# Reviewing a minibinder against a Cytophagales PBP domain-containing protein

The binder covers a surface made of a helical stretch rich in nonpolar side chains, a short strand and the neighbouring loops. That surface belongs to a PBP domain-containing protein from Cytophagales, and the binder is a 74-residue design with three helices. Every structure and every change in binding described here is predicted by computation, with nothing measured.

Target sequence: MTWVYRLLFNALLLGLWCHSPARAQETSLVVIGNGKGVPTEMNMAQLKATLRGEKLRWPDGSKVTIALLKSNTPIGTTTSRKIYNMSANELNKYWLALVFQGKADAPNFFTSEAELEEFVAQTNGAIGVVSRPPTSGRTILIDGKKTL

Starting binder sequence: QEESEEEEEMREMLEDAIRIFAARIAANPNRVPKSYIDRVKSFVRQMFDDEELLEMFIERMEEEYERQIEAARQ

Co-folded model of the target and the binder:
């Protein structure tokens, strides 16, 4: 009798341990782009190369202009982790090194999604990362998905 | 307000950036125009929120630029 309850009790504990609730709700990311110059879709490898400053121009010749939320914001931190595979401070160090070496133009940092979205909508070749679908500009599909 | 370990690392990172910048100017003084300095200042202000650190860094960067340009004239 008692050993049966012990087995059943342990099985319940193991079941609880296998439960994986969404305890860490990650911010969904949406890649947005200007209607001029920015492709309607790309794969993740192309996105990463573009956002690291490795691509200077789009196929139509327009300049790649990067727009990001500040790395100390929830969206900025999530962007650093998911797209750059860096901490927020590592990403800041990355950009400082490239810019001071003269190897890349500085990205544009914003404190609000509304300002970033407006910048992207007004700037040919601008690409940015936000947490919501844009009201102006377009969502860029990454591996066929609207969110990351 | 005590400087965190993260802020201290940031300060060291900015100091390293100044050394890289100085080396670029010393190598080719005519290829680093004042307008580039202004863009870099704007970039650094956008990147960080610590006003005291930013002001110190901007001042150090401008001093280093002037030092290197003056040295190149001698």
């Amino acid at each position: 009798m008692t050993w049966v309850y012990r087995l059943l009790f342990n099985a319940l504990l193991l079941g609880l341990w296998c439960h994986s609730p969404a305890r860490a709700q990650e911010t969904s990311l949406v890649v947005i782009g200007n209607g001029k110059g920015v492709p309607t879709e790309m794969n993740m490898a192309q996105l990463k190369a573009t956002l690291r400053g490795e691509k200077l121009r789009w196929p139509d010749g327009s300049k790649v202009t990067i727009a990001l939320l500040k790395s100390n914001t929830p969206i900025g931190t999530t962007t650093s982790r998911k797209i750059y595979n860096m901490s927020a401070n590592e990403l800041n160090k990355y950009w400082l090194a490239l810019v001071f070496q003269g190897k890349a133009d500085a990205p544009n940092f914003f404190t609000s999604e509304a300002e970033l979205e407006e910048f992207v909508a007004q700037t040919n070749g601008a690409i940015g990362v936000v947490s919501r679908p844009p009201t102006s500009g377009r969502t860029i599909l990454i591996d066929g998905k609207k969110t990351l | 307000q005590e400087e965190s370990e993260e802020e201290e690392e940031m300060r060291e990172m900015l100091e390293d950036a100044i050394r890289i910048f100085a080396a670029r100017i010393a190598a080719n003084p005519n290829r680093v125009p004042k307008s580039y300095i202004d863009r870099v200042k704007s970039f650094v202000r956008q990147m960080f929120d610590d006003e005291e650190l930013l002001e110190m860094f901007i001042e150090r960067m401008e001093e280093e630029y002037e030092r290197q340009i003056e040295a190149a004239r001698q």

In the starting model, the binder's first helix lies along target K93, L96, F100 and Q101. Its second helix reaches from target F100 across to the strand residue F109, and its third also touches F100. In the loop between those last two helices, binder D49 forms a salt bridge with target K70 and a hydrogen bond with target N72.

Each round makes one or two substitutions in the template, meaning the best design so far, and is judged against it. Substitutions always refer to binder residues.

## The nonpolar face from W95 to F109

Round 1 makes F43L in the second helix, and predicted affinity is lower. The phenylalanine spans a patch formed by target W95, L96, V99, A106, P107 and F109, while leucine reaches only V99, A106 and F109. Both side chains are hydrophobic, so the likely difference is size and shape: a broad, flat ring can bridge the target's helix, loop and strand more fully than a short, branched chain.

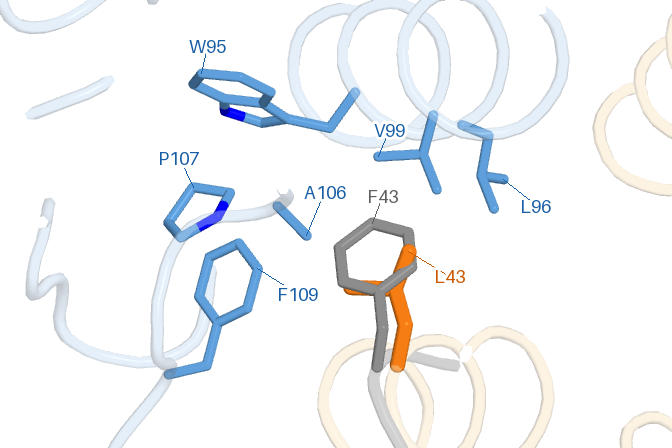
F43L is shown with the old side chain in gray, the new one in orange, and target W95, L96, V99, A106, P107 and F109 in blue. Only one of the repeated predictions is pictured each time, with dashes for its possible hydrogen bonds; the text counts only contacts that most of the models share.

Round 2 combines R24M in the first helix with F43G, and computed binding goes down sharply. In the template, binder R24 hydrogen-bonds to the backbone of target F100 and rests against Q101. Methionine cannot donate that bond, and glycine leaves no side chain for the patch that F43 covers. The variant cannot be placed reliably on the target, so its contacts are unknown, and this round does not apportion the loss between the substitutions.

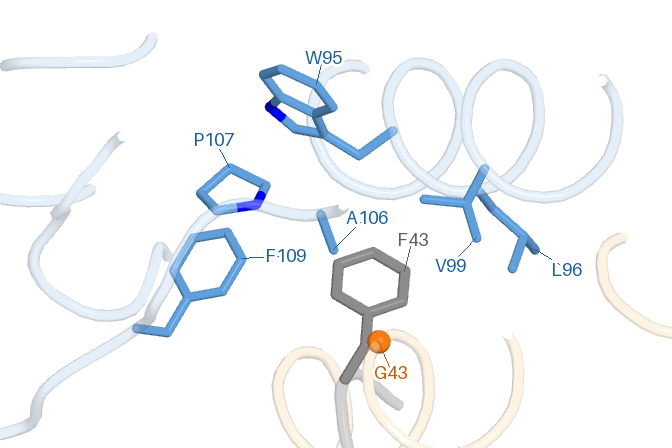
F43G is shown with target W95, L96, V99, A106, P107 and F109.

Round 3 pairs M13V in the first helix with F57I in the third, and the result is inferior by the score. Binder M13 lies against target K93 and L96 in the template, and binder F57 meets target F100. Both replacements are smaller and branch close to the backbone, which could cost reach and helix stability. The model gives no trustworthy bound arrangement, so this remains a guess about the pair.

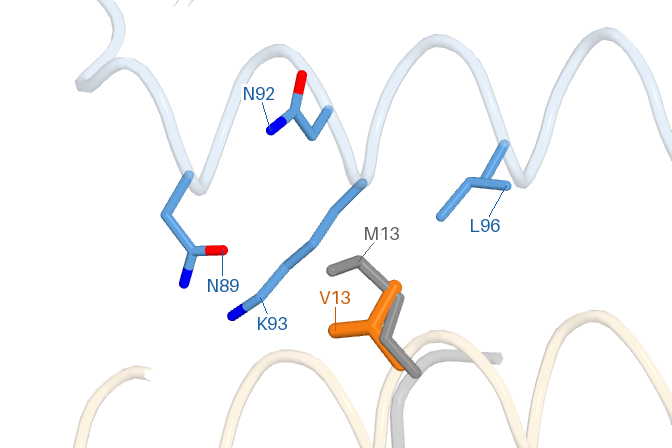
M13V is shown with target N89, N92, K93 and L96.

## Around target F100 and the neighbouring patch

With F21L in the first helix, round 4 gives higher predicted affinity. Phenylalanine and leucine both touch target F100, so the contacts do not explain the gain. Binder A17, V40, V44, F57 and M61 also surround that ring, and a smaller hydrophobic side chain may fit more comfortably among them. F21L enters the template.

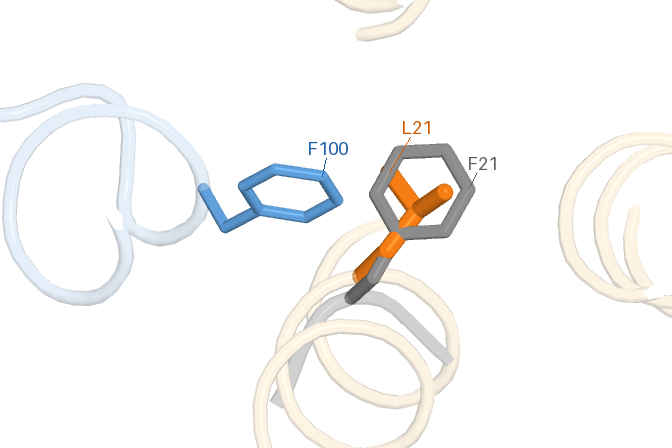
F21L is shown beside target F100.

Round 5 tries F43L on this new template, and predicted affinity is much lower. Leucine keeps target V99 and A106 but gives up W95, L96, P107 and F109. The adjacent binder residue V44 also loses touch with target F100, which suggests that underfilling this patch disturbs how the second helix sits.

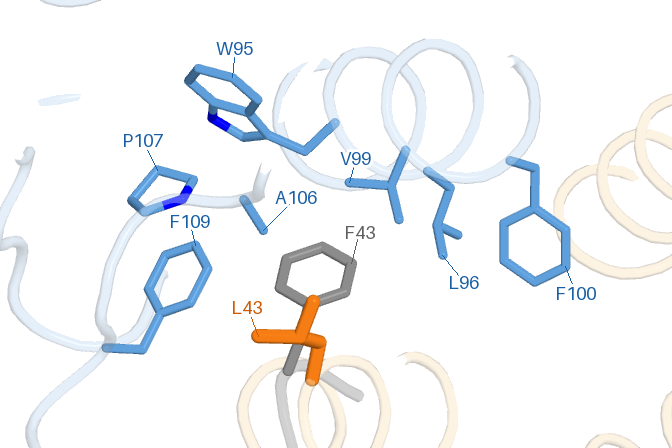
F43L is shown with target W95, L96, V99, F100, A106, P107 and F109.

Round 6 introduces V40R in the second helix, and computed binding goes up. Valine touches only target F100. Arginine preserves that contact, lies against V99 as well, and hydrogen-bonds to the V99 backbone. This chemistry plausibly suits the end of a target helix, where backbone carbonyls are left exposed beside nonpolar side chains: arginine offers a hydrocarbon stem and a hydrogen-bonding tip.

The nearby bonds rearrange too. Binder Y36 moves from the backbone of target V99 to those of F100 and G102, while binder R24 loses its bond to F100. The gain may therefore reflect the whole network. V40R is carried forward.

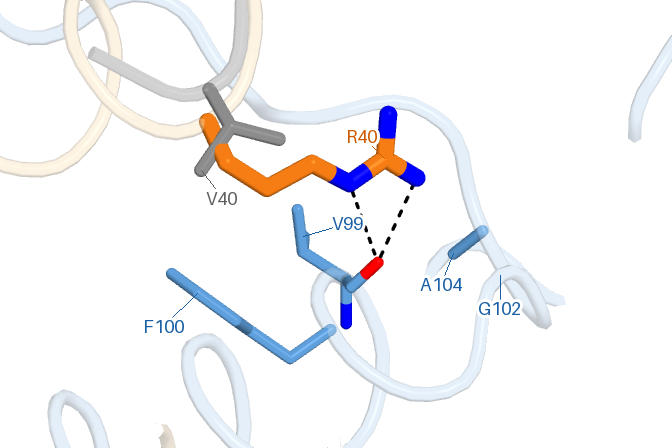
V40R is shown with target V99, F100, G102 and A104.

Round 7 makes L14V in the first helix and R31L in the loop after it, and the pair is superior by the score. Binder L14 only grazes target L96 in the template, and valine makes no consistent contact. Position 31 has no lasting contact with the target as either arginine or leucine.

The differences appear elsewhere. Binder A17 and F57 gain contact with target L96, and binder L21 settles against F100, while Y36 loses its bond to target G102 and R40 no longer lies against V99. A small shift in how the helices fit together could account for the gain, though neither substitution can be credited alone. Both join the template.

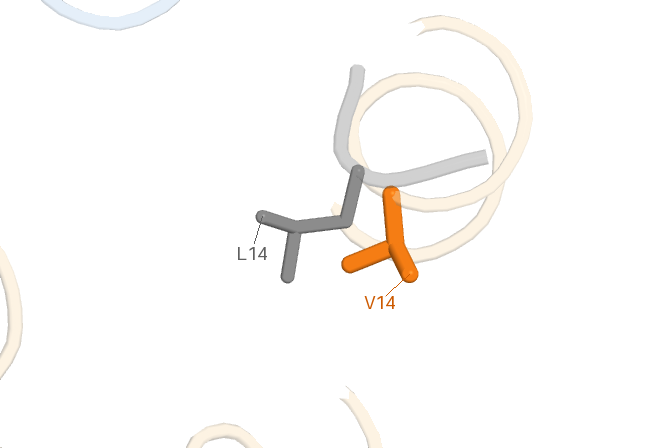
L14V is shown with the old binder laid onto the new pose, and no target residue is close enough to be drawn.

## The second helix and its partners

Round 8 returns to F43L, and computed binding goes down a long way. This time leucine holds target W95, L96, V99 and F109 but misses A106 and P107. Binder I20 loses target A97 and F100, and binder Y36 loses its bond to the F100 backbone. New contacts from binder E9 to target K93 and from binder Q46 to target F109 do not make up for this. Leucine covers a different part of the patch in each template and never reaches P107, consistent with its being too small to span the whole.

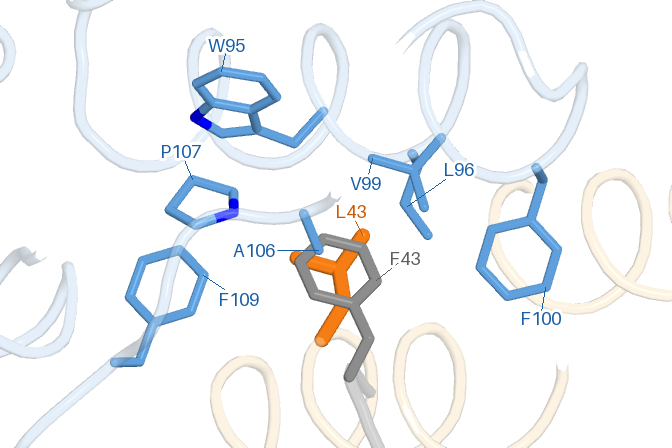
F43L is shown among target W95, L96, V99, F100, A106, P107 and F109.

Round 9 makes M47L at the end of the second helix, and the design is far inferior by the score. Methionine touches target N92, L96 and F109, whereas leucine retains only L96 and F109. Binder A17 also loses target L96, although binder R40 regains its contact with V99. These are modest changes for so large a drop. One reading is that the slender, flexible methionine fits a space that branched leucine cannot occupy without shifting its neighbours.

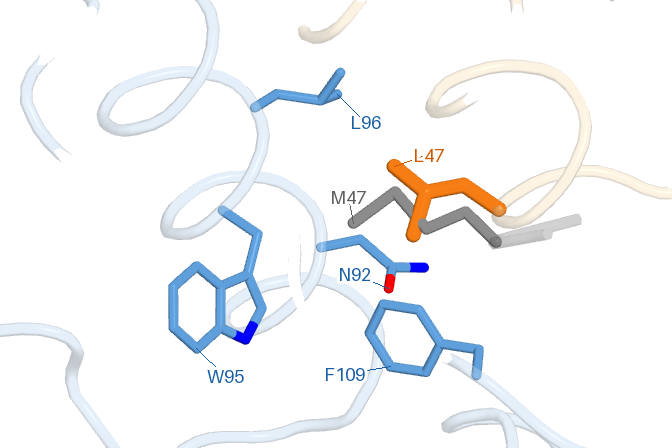
M47L is shown with target N92, W95, L96 and F109.

For R40N in round 10, predicted affinity is much lower. Asparagine still touches target F100, but the hydrogen bond to the V99 backbone is gone. Binder Y36 switches back from target F100 to V99, and binder D49 loses its close packing against target K70. Asparagine can donate hydrogen bonds, so polarity alone appears insufficient. Like the original valine, it probably lacks the length to reach the backbone from this position.

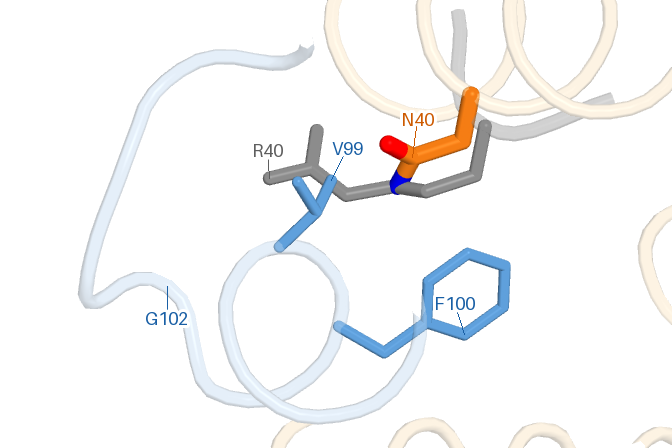
R40N is shown with target V99, F100 and G102.

## The N-terminal region and the contacts from N89 to F109

Round 11 reverses a charge near the binder's N-terminus with E3R, and computed binding is essentially unchanged. Neither side chain holds a contact with the target. The hydrogen bond between binder D49 and target N72 disappears without evident cost, suggesting that it contributes little. The template keeps E3.

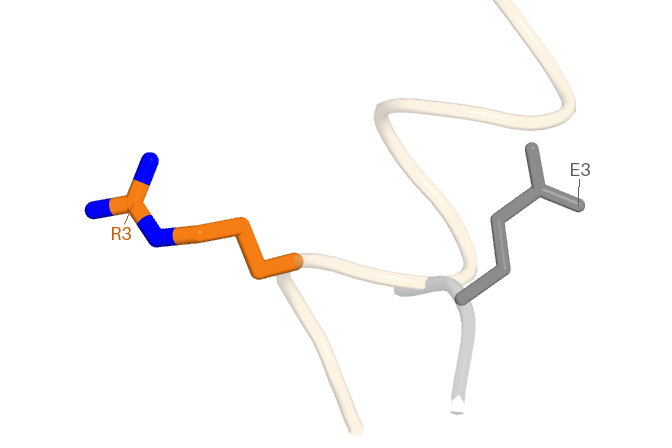
E3R is shown with the old binder laid onto the new pose, with no target residue near enough to be drawn.

Round 12 makes F43G alone, and predicted affinity is far lower. The ring that covers the patch from target W95 to F109 is removed, and no dependable bound pose emerges. Glycine probably both empties the site and loosens the second helix. This loss suggests that F43G could account for the result of round 2, leaving the effect of R24M unknown.

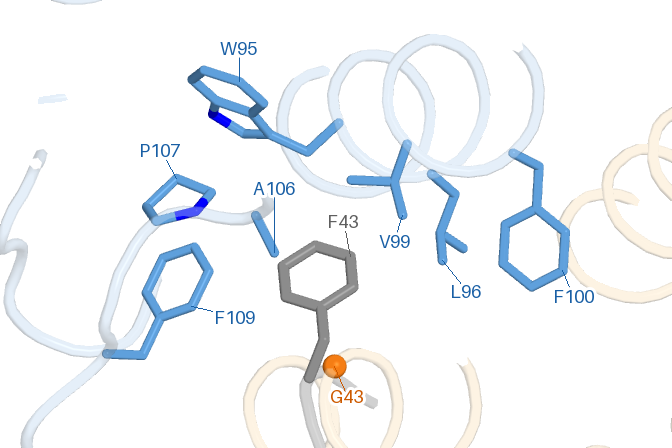
F43G is shown with target W95, L96, V99, F100, A106, P107 and F109.

S4T, in round 13, is about level with the template by the score. Position 4 sits in the binder's N-terminal loop, where neither serine nor threonine engages the target consistently. The extra methyl group seems to have nothing to act on, and S4 stays.

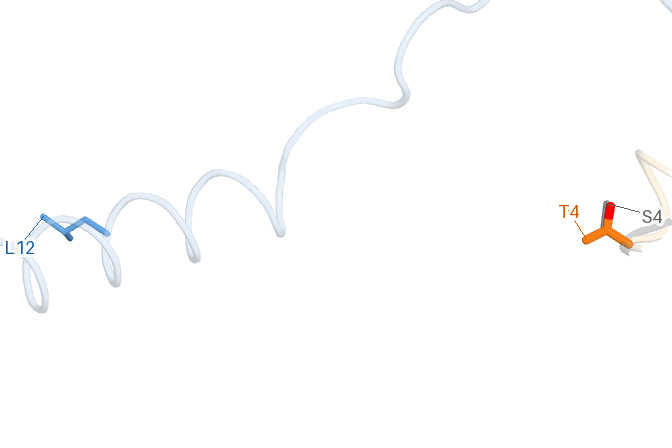
S4T is shown with target L12.

Round 14 places M10I in the first helix, and predicted affinity is about the same. Methionine only brushes target N89, and isoleucine makes no regular contact. That marginal interaction appears dispensable, and the substitution is not adopted.

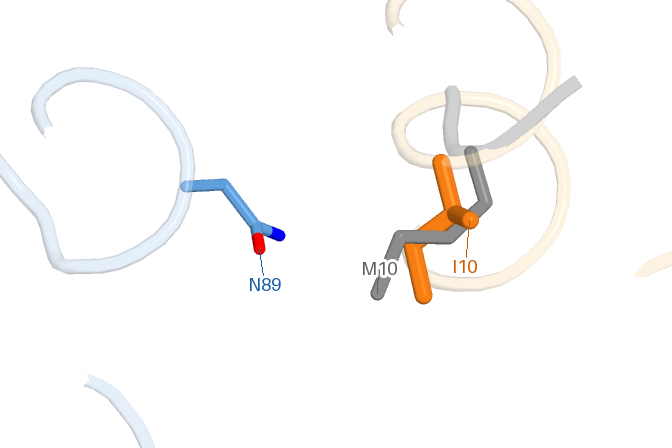
M10I is shown beside target N89.

Round 15 combines M13Q with M47L, and computed binding goes down. Glutamine keeps the methionine's contacts with target K93 and L96 and adds a hydrogen bond to the N89 backbone. Leucine this time retains target N92, L96 and F109. Elsewhere, binder A17 loses target L96, R24 loses its packing against Q101 and D49 its packing against K70, while R40 regains V99.

The drop is milder than for M47L alone on the same template, so glutamine may partly compensate, though it is not tested by itself. Both L47 variants lose the contact between binder A17 and target L96, which points to a disturbed fit beyond any effect at N92.

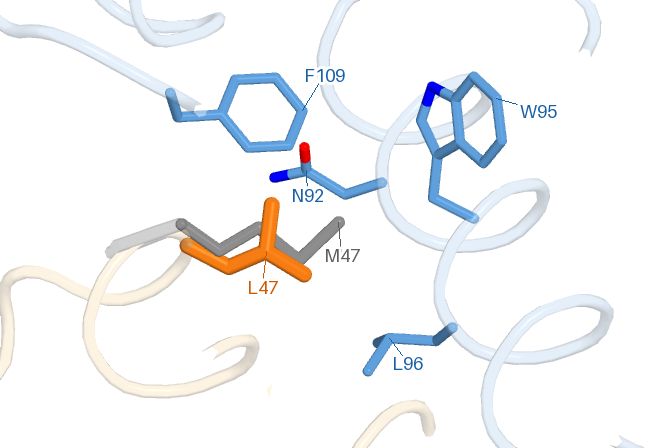
M47L is shown among target N92, W95, L96 and F109.

Round 16 makes F43P, which is greatly inferior by the score. The model finds no convincing placement for the variant, so no new contacts can be described. Proline is too small to replace the ring across target W95, L96, V99, A106, P107 and F109. It also lacks the backbone NH that a mid-helix position needs, so it probably distorts the second helix.

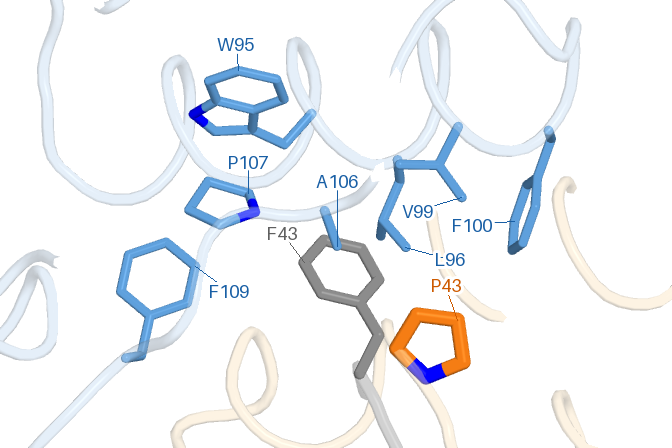
F43P is shown with target W95, L96, V99, F100, A106, P107 and F109.

## What the target asks of a binder

The best design is the template from round 7, carrying L14V, F21L, R31L and V40R. Its predicted affinity is much higher than that of the starting binder, and its interface is modelled with confidence.

Final binder sequence: QEESEEEEEMREMVEDAIRILAARIAANPNLVPKSYIDRRKSFVRQMFDDEELLEMFIERMEEEYERQIEAARQ

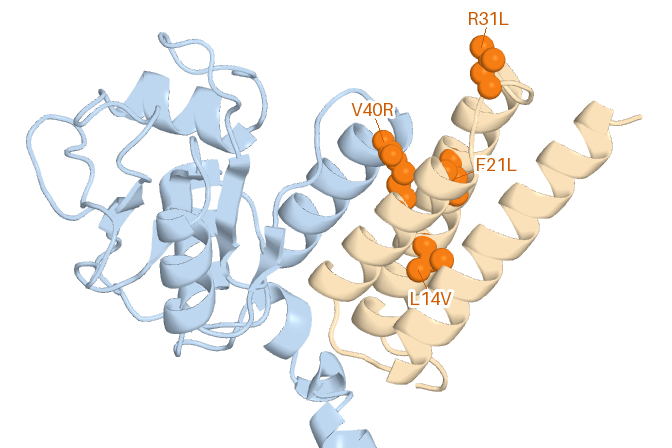
The whole final complex is shown with the target in pale blue, the binder in pale orange, and the side chains that differ from the start as orange spheres.

The predictions favor a hydrophobic core around target L96 and F100, extending across to F109. The strongest preference is for phenylalanine at binder position 43, covering target W95, L96, V99, A106, P107 and F109. Beside it, position 47 does better with flexible methionine than with leucine. Target F100 is enclosed by binder A17, I20, L21, V44, F57 and M61, with leucine preferred to phenylalanine at position 21.

At the end of the target helix, the models favor a long hydrogen-bond donor at position 40, where arginine reaches the V99 backbone. Binder Y36, R24 and Q46 bond to the backbones of target F100, Q101 and F109, respectively. Salt bridges from binder E9 to target K93 and from binder D49 to target K70 complete the rim, although their individual value is untested.

V14 and L31 are best kept together, since their predicted benefit is seen only as a pair, and positions 3, 4 and 10 tolerate the substitutions tried. The predictions argue against leucine, glycine or proline at 43, leucine at 47, a short side chain at 40, and shrinking M13 and F57 together.